# A nanobody against PAB1135, residue by residue

The starting design is a nanobody that lays its CDR2 and CDR3 loops across an acidic helix of PAB1135, an RNA-binding protein from Pyrococcus abyssi.

Target sequence: MAGKLQAHNIRIRTFIHATEDPEKVLEALETLFPEEISPKDVEFEVIETEGYFGNPILVVDAEIKHSRNIRKFLENLRGLLSKEDRKYLWEHAEEKVDETGTFYIRFDKQKAYLGEVKVSEGEDVIHVRIKVKAFPMKKEAVVKAVREWLEGED

Starting design: EVQLVESGGRLVRTGGSLRLSCAASGSGVSRMAMGWFRQAPGKEREVVALILPKILVAWHADFVKGRFTISRDNAKNTVYLQMNSLKPEDTAVYYCAAHNPPTGRRYWGQGTQVTVSS

Structure prediction before any mutation:
């Protein structure tokens, strides 16, 4: 119980720009997933849209809703975070949790393609949104739960 | 050594359907992204569809817009391409490919000819 984070869902989003190799971007996305999650339990969607200059961009969304898979994803993700990134997220947890109880993390997309999980505040990122369960459902309790998760042992 | 062997290419009429298979073998291939590419005479090889190993996320090129579907059977180490509503411009050699991001190496099959007649 201590150091475990519970959530209603996890949403993972990234973009495939017109100049990018779709294969590399999808491989980057998979870097965040543990092997223990069944593919059929991930809701996956690709949506075409337009960028700032009218060029086509594909939005790639994945969602995990089942509590067992949420736990596997979060335990795997924590194990992939460096001590430096855990400290960074801990220090910025209040600004990375919104009023709905959603915790936001961004990862470097290019490093993820190479198999490295690295927190990034840049533009070319994979977005992870965690709808945290906390009691009471208030931002302060969510921030506390996130911090306890970051302090946990793998 | 990774080996990819395509099968199922043949002559079909416009509007017809065809399923291609790619049997994969070799160390680590079950953990690689796989896909189908095609090359028509005088043209560059282009990606048709991709499928990832873990969550089986699939991507399809715009020019096959819901006509083609890639799938993957990890138990058989086989990747399929279901091709529906075939058009003459789909005529090409279709290649199976696998990509190993850690090394950057890409493996290719020998190709299977698909010919779509009027």

Numbering runs sequentially along each chain, without an antibody scheme. The target helix presents Glu23, Glu27 and Glu30. In the binder, CDR3 meets the first two of these, while the CDR2 backbone hydrogen-bonds to the third. Hydrophobic CDR2 side chains cover target Pro22, Leu26, Phe33, Pro39 and Phe44.

Each trial mutates the parent, meaning the best design so far. All structures and effects here are model predictions, untested by experiment.

## CDR2 and the acidic helix

Trial 1 makes p.Leu52His, replacing a leucine that rests against target Leu26, Glu27 and Glu30. Under this mutation, predicted binding is far worse. No reliable pose emerges, so the new contacts are unknown; a rigid, polar ring may fit poorly this close to the helix.

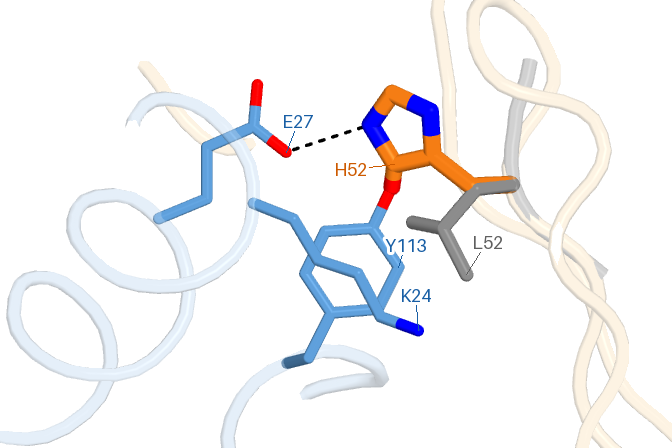
The p.Leu52His site, with the old binder laid onto the new pose, shows the old side chain in gray, the new one in orange, and target Lys24, Glu27 and Tyr113 in blue. Throughout, dashed lines are the polar contacts of just the one model drawn; the text counts only contacts that most of the models share.

Trial 2 combines p.Ala33Lys/p.Leu50Ile/p.Ile55Asn. In the parent, Ala33 touches target Glu27, Leu50 covers target Pro22 and Glu23, and Ile55 meets target Glu30 and Phe33. Modelled binding after these mutations deteriorates sharply, and the binder's placement becomes uncertain. Losing hydrophobic contact at position 55 could contribute, but no mutation is isolated.

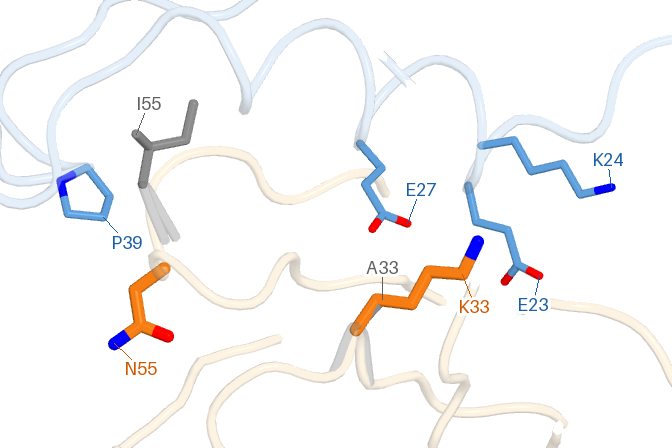
Mutations p.Ile55Asn/p.Ala33Lys appear with target Glu23, Lys24, Glu27 and Pro39, the old binder overlaid on the new pose.

Trial 3 is p.Lys54Phe/p.Trp59Met. Binder Lys54 hydrogen-bonds to the backbone of target Glu30 and Phe33, while binder Trp59 covers target Pro22 and Leu26. Evaluated computationally, the pair hurts binding badly and leaves no trustworthy pose. Removing the lysine's amine, the broad tryptophan ring, or both may be responsible.

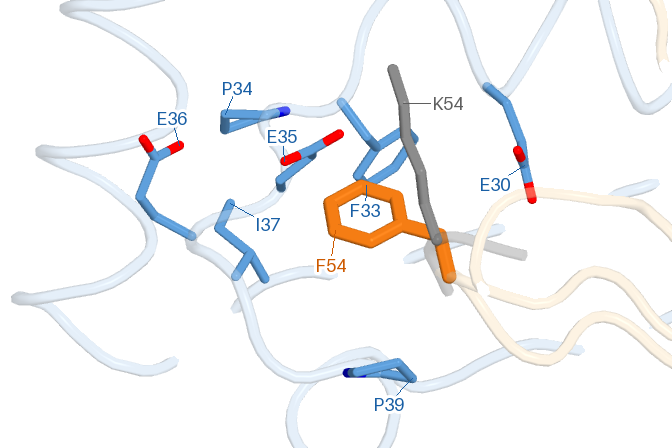
Mutation p.Lys54Phe is shown with target Glu30, Phe33, Pro34 and Glu35.

## The loops around target Glu27

Trial 4 makes p.Pro53Ala/p.His99Phe/p.Pro101Val. In the parent, Pro53 touches target Glu30, His99 hydrogen-bonds to target Glu27, and Pro101 lies against target Glu27 and Tyr113. I'd call this set a heavy loser for predicted binding. The pose is too uncertain to read, though phenylalanine's inability to keep the histidine's hydrogen bond may matter.

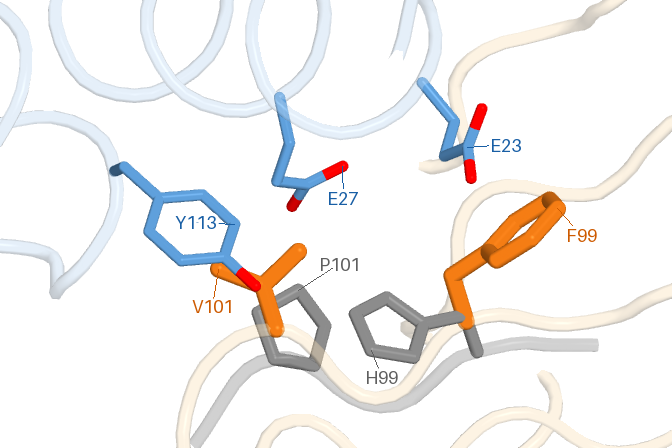
Mutations p.His99Phe/p.Pro101Val appear beside target Glu23, Glu27 and Tyr113.

Trial 5, p.Ala33Asp/p.Leu52Lys/p.Pro101Ile, replaces residues that all touch target Glu27. After these mutations, the binder is expected to show a large loss in affinity relative to the parent. The model cannot place it reliably. Repulsion between the new aspartate and the acidic helix is one possible cause.

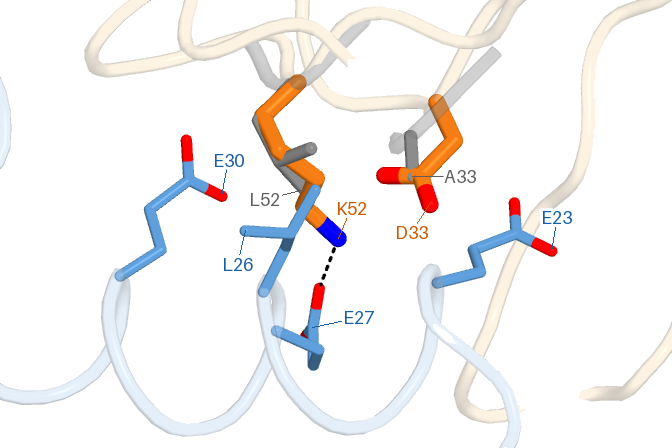
Mutations p.Leu52Lys/p.Ala33Asp are drawn with target Glu23, Leu26, Glu27 and Glu30.

Trial 6 is p.Ala33Ile/p.Leu56Gly; the alanine touches target Glu27 and the leucine target Pro39. Under this pair, computed binding is far worse, again without a dependable pose. Isoleucine might crowd its neighbours, or glycine might loosen CDR2. The starting design remains the parent.

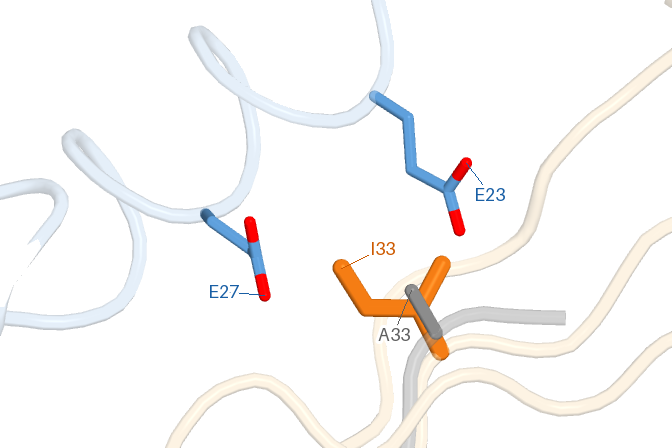
Mutation p.Ala33Ile is shown near target Glu23 and Glu27.

Trial 7 makes p.Pro101Arg/p.Pro102Ala in CDR3. Binder Pro101 rests on target Glu27 and Tyr113, whereas binder Pro102 has no lasting target contact. Predicted binding after these mutations improves greatly, and this design becomes the parent.

The new Arg101 keeps that packing and hydrogen-bonds to target Thr31 and to the backbone of target Glu27, Ala112 and Tyr113. Its long side chain ends in a group that can donate to several oxygens at once, which plausibly ties the neighbouring target helices to the binder. Binder Ala102 still makes no steady contact, but may help by freeing the loop, so the credit cannot be divided.

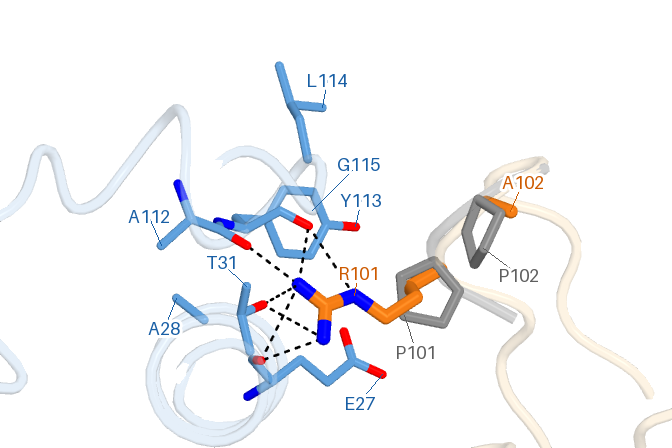
Mutations p.Pro101Arg/p.Pro102Ala appear with target Glu27, Thr31, Ala112 and Tyr113.

Trial 8 combines p.Arg31Lys/p.Leu52Ala/p.His99Lys. In the parent, Arg31 grazes target Glu35, Leu52 lies on target Leu26, Glu27 and Glu30, and His99 touches target Glu23 and hydrogen-bonds to target Glu27. Evaluated in the model, the combination helps binding and is carried forward.

Binder Lys99 forms salt bridges with target Glu23 and Glu27, and binder Lys31 and Lys54 both pair with target Glu35. The smaller Ala52 touches only target Glu30. Better charge matching probably outweighs the lost packing, although the individual contributions are unknown.

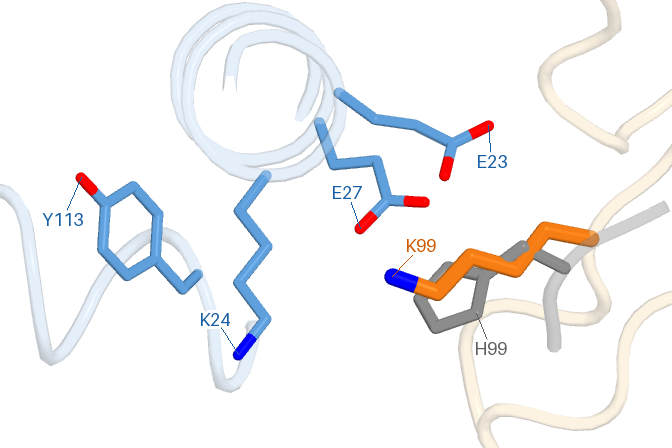
Mutation p.His99Lys is drawn with target Glu23, Lys24, Glu27 and Tyr113.

## CDR1 and its neighbours

Trial 9, p.Ser30Asp, changes a serine with no persistent target contact. I'd call it neutral for predicted binding, and the parent stays. The aspartate also makes no steady contact, which may be why its charge is tolerated. Elsewhere, binder Lys99 loses its salt bridge to target Glu23, while binder Lys65 gains packing against target Glu48.

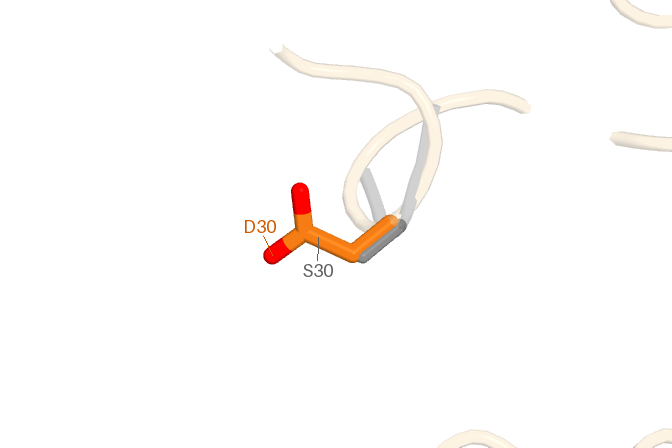
Mutation p.Ser30Asp is shown with no target residue near enough to draw.

Trial 10 makes p.Ala33Ile/p.Val57Pro/p.Lys99His. In the parent, Ala33 only brushes target Glu23 and Glu27, Lys99 forms salt bridges with both, and Val57 sits against target Leu26 and Phe44. After these mutations, predicted affinity falls far below the parent's, with no reliable pose. Proline could distort CDR2, and a mostly neutral histidine would weaken charge pairing. Isoleucine's role is again unresolved.

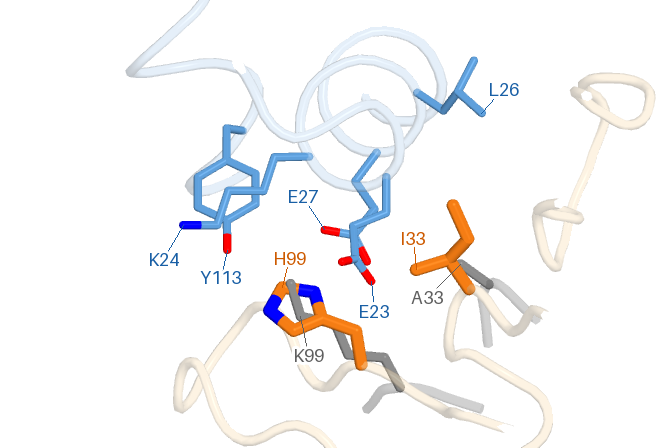
Mutations p.Lys99His/p.Ala33Ile appear with target Glu23, Leu26, Glu27 and Tyr113.

Trial 11 changes that lightly engaged alanine alone, with p.Ala33Thr. Under this mutation, predicted binding is better, and the design becomes the parent. Binder Thr33 now settles against target Glu23. The gain belongs to this single change, probably because a slightly larger side chain closes a small gap.

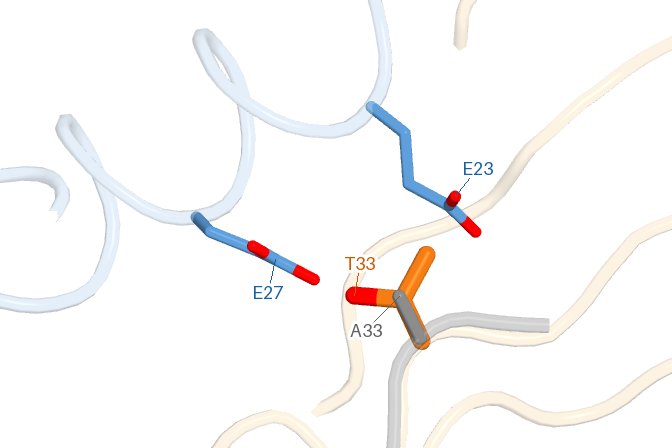
Mutation p.Ala33Thr is shown near target Glu23 and Glu27.

Trial 12 is p.Ser30Asn/p.Thr33Phe/p.Leu56Gly. The serine has no steady partner, the threonine touches target Glu23, and the leucine touches target Pro39. Modelled binding afterwards remains comparable, so the parent is kept. The new phenylalanine spreads over target Leu26, Glu27 and Glu30, while the glycine hardly reaches the target. Gained and lost packing may cancel; in this setting, position 33 can evidently hold a large residue.

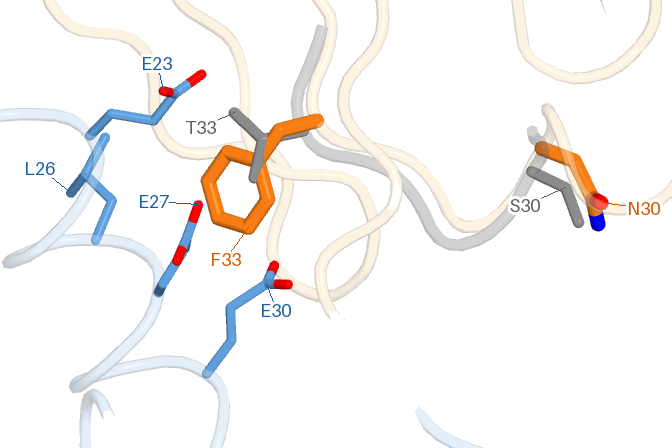
Mutations p.Thr33Phe/p.Ser30Asn are drawn with target Glu23, Leu26, Glu27 and Glu30.

## CDR2 and CDR3 against the helix and its flanks

Trial 13 makes p.Pro53Gly/p.Lys99Tyr. The proline rests on target Glu30, and the lysine pairs with target Glu23 and Glu27. Evaluated computationally, these mutations hurt binding. Binder Tyr99 lies against target Glu23 and Glu27 and hydrogen-bonds to target Tyr113, but the salt bridges are gone, and binder Gly53 scarcely meets target Glu30. Lost charge, a looser loop, or both could explain the decline.

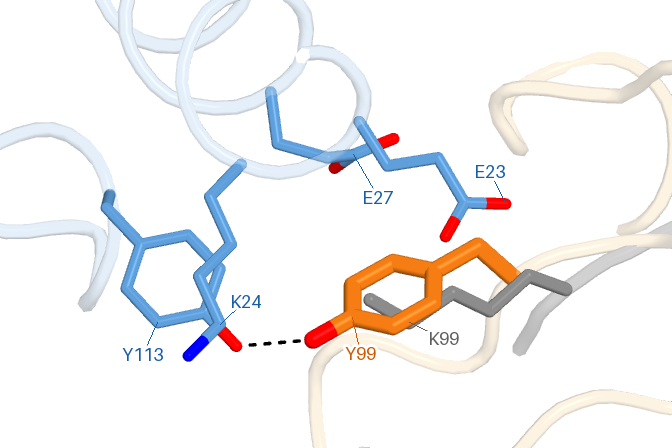
Mutation p.Lys99Tyr appears with target Glu23, Lys24, Glu27 and Tyr113.

Trial 14 is p.Ile55Tyr. The isoleucine nestles among target Leu29, Phe33 and Val42, and its backbone hydrogen-bonds to target Glu30. I'd call this mutation a loser for predicted binding, by a wide margin.

The tyrosine makes extensive contact, touching target Phe33, Ile37, Pro39, Val42 and Phe44 and hydrogen-bonding to the backbone of target Pro34 and Ile37. However, binder residues 54 and 55 lose their hydrogen bonds to target Glu30, and binder Ala52 loses its packing there. The larger ring seems to lever CDR2 off its anchor, a cost the new contacts do not repay.

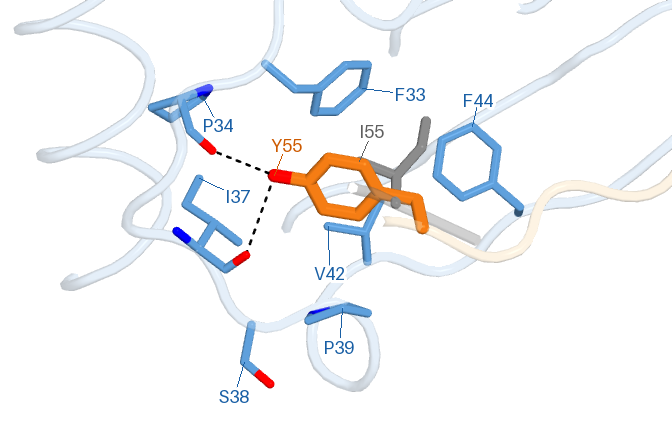
Mutation p.Ile55Tyr is shown among target Phe33, Pro34, Ile37, Pro39, Val42 and Phe44.

Trial 15 combines p.Leu56Asn/p.Arg101Lys. The leucine touches target Pro39, and the arginine hydrogen-bonds to target Glu27, Thr31, Ala112 and Tyr113. After these mutations, the binder is expected to lose affinity relative to the parent. The asparagine still meets target Pro39, but the lysine merely leans on target Glu27, without those hydrogen bonds. This suggests that charge alone is insufficient at position 101, though the asparagine may share responsibility.

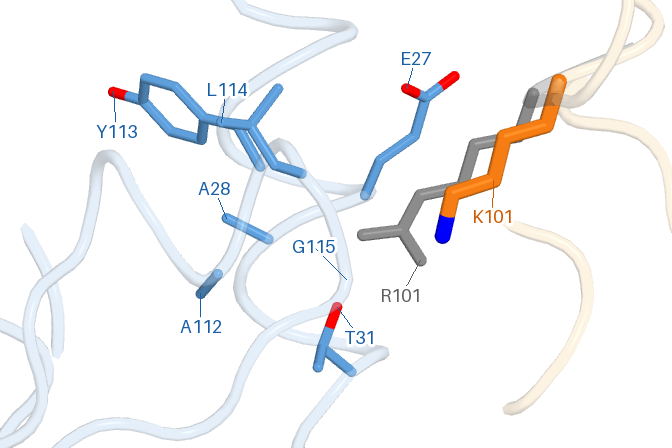
Mutation p.Arg101Lys is drawn with target Glu27, Thr31, Ala112 and Tyr113.

Trial 16, p.Leu50Phe/p.Arg101Tyr, replaces the same arginine and the leucine covering target Pro22 and Glu23. Under this pair, predicted binding is worse. The phenylalanine keeps the leucine's partners. The tyrosine hydrogen-bonds to the target backbone from Ala112 to Gly115, but not to target Glu27 or Thr31. Losing those links and the positive charge may matter, as may extra bulk at position 50; the contacts do not settle it.

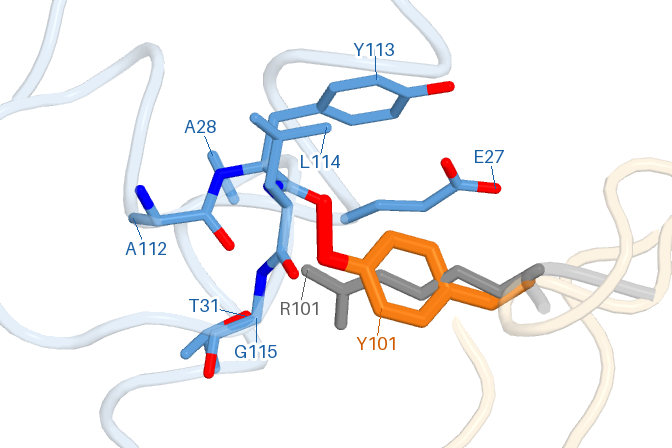
Mutation p.Arg101Tyr appears with target Glu27, Thr31 and Ala112 through Gly115.

## The whole interface

The best design comes from trial 11 and is predicted to bind far better than the start, with a confidently modelled interface. It carries p.Arg31Lys/p.Ala33Thr/p.Leu52Ala/p.His99Lys/p.Pro101Arg/p.Pro102Ala.

Final design: EVQLVESGGRLVRTGGSLRLSCAASGSGVSKMTMGWFRQAPGKEREVVALIAPKILVAWHADFVKGRFTISRDNAKNTVYLQMNSLKPEDTAVYYCAAKNRATGRRYWGQGTQVTVSS

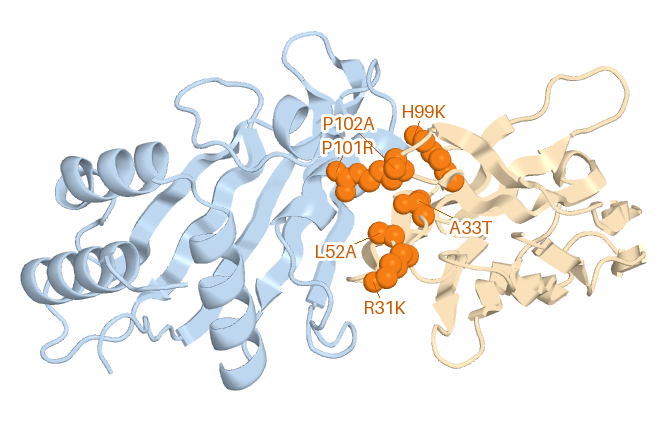
The final complex shows the target in pale blue and the binder in pale orange, with side chains that differ from the start as orange spheres.

The predictions favor positive side chains facing the target's glutamates: binder Lys99 at target Glu23 and Glu27, binder Arg106 at target Glu23, and binder Lys54 at target Glu35. At binder position 101 they favor arginine, which reaches backbone oxygens on neighbouring helices, although it is never varied alone.

In CDR2, they favor keeping the backbone of binder Lys54 and Ile55 bonded to target Glu30, with hydrophobic residues at binder positions 50, 55, 57 and 59 covering the surrounding surface. Threonine is preferred to alanine at binder position 33, while position 30 appears tolerant.

The clearest things to avoid are histidine at binder position 52 and tyrosine at 55. Combined mutations also argue against removing the charge at 99 or replacing the arginine at 101. Above all, the predictions favor added contacts only when the hydrogen bonds and charge pairing along the acidic helix largely survive.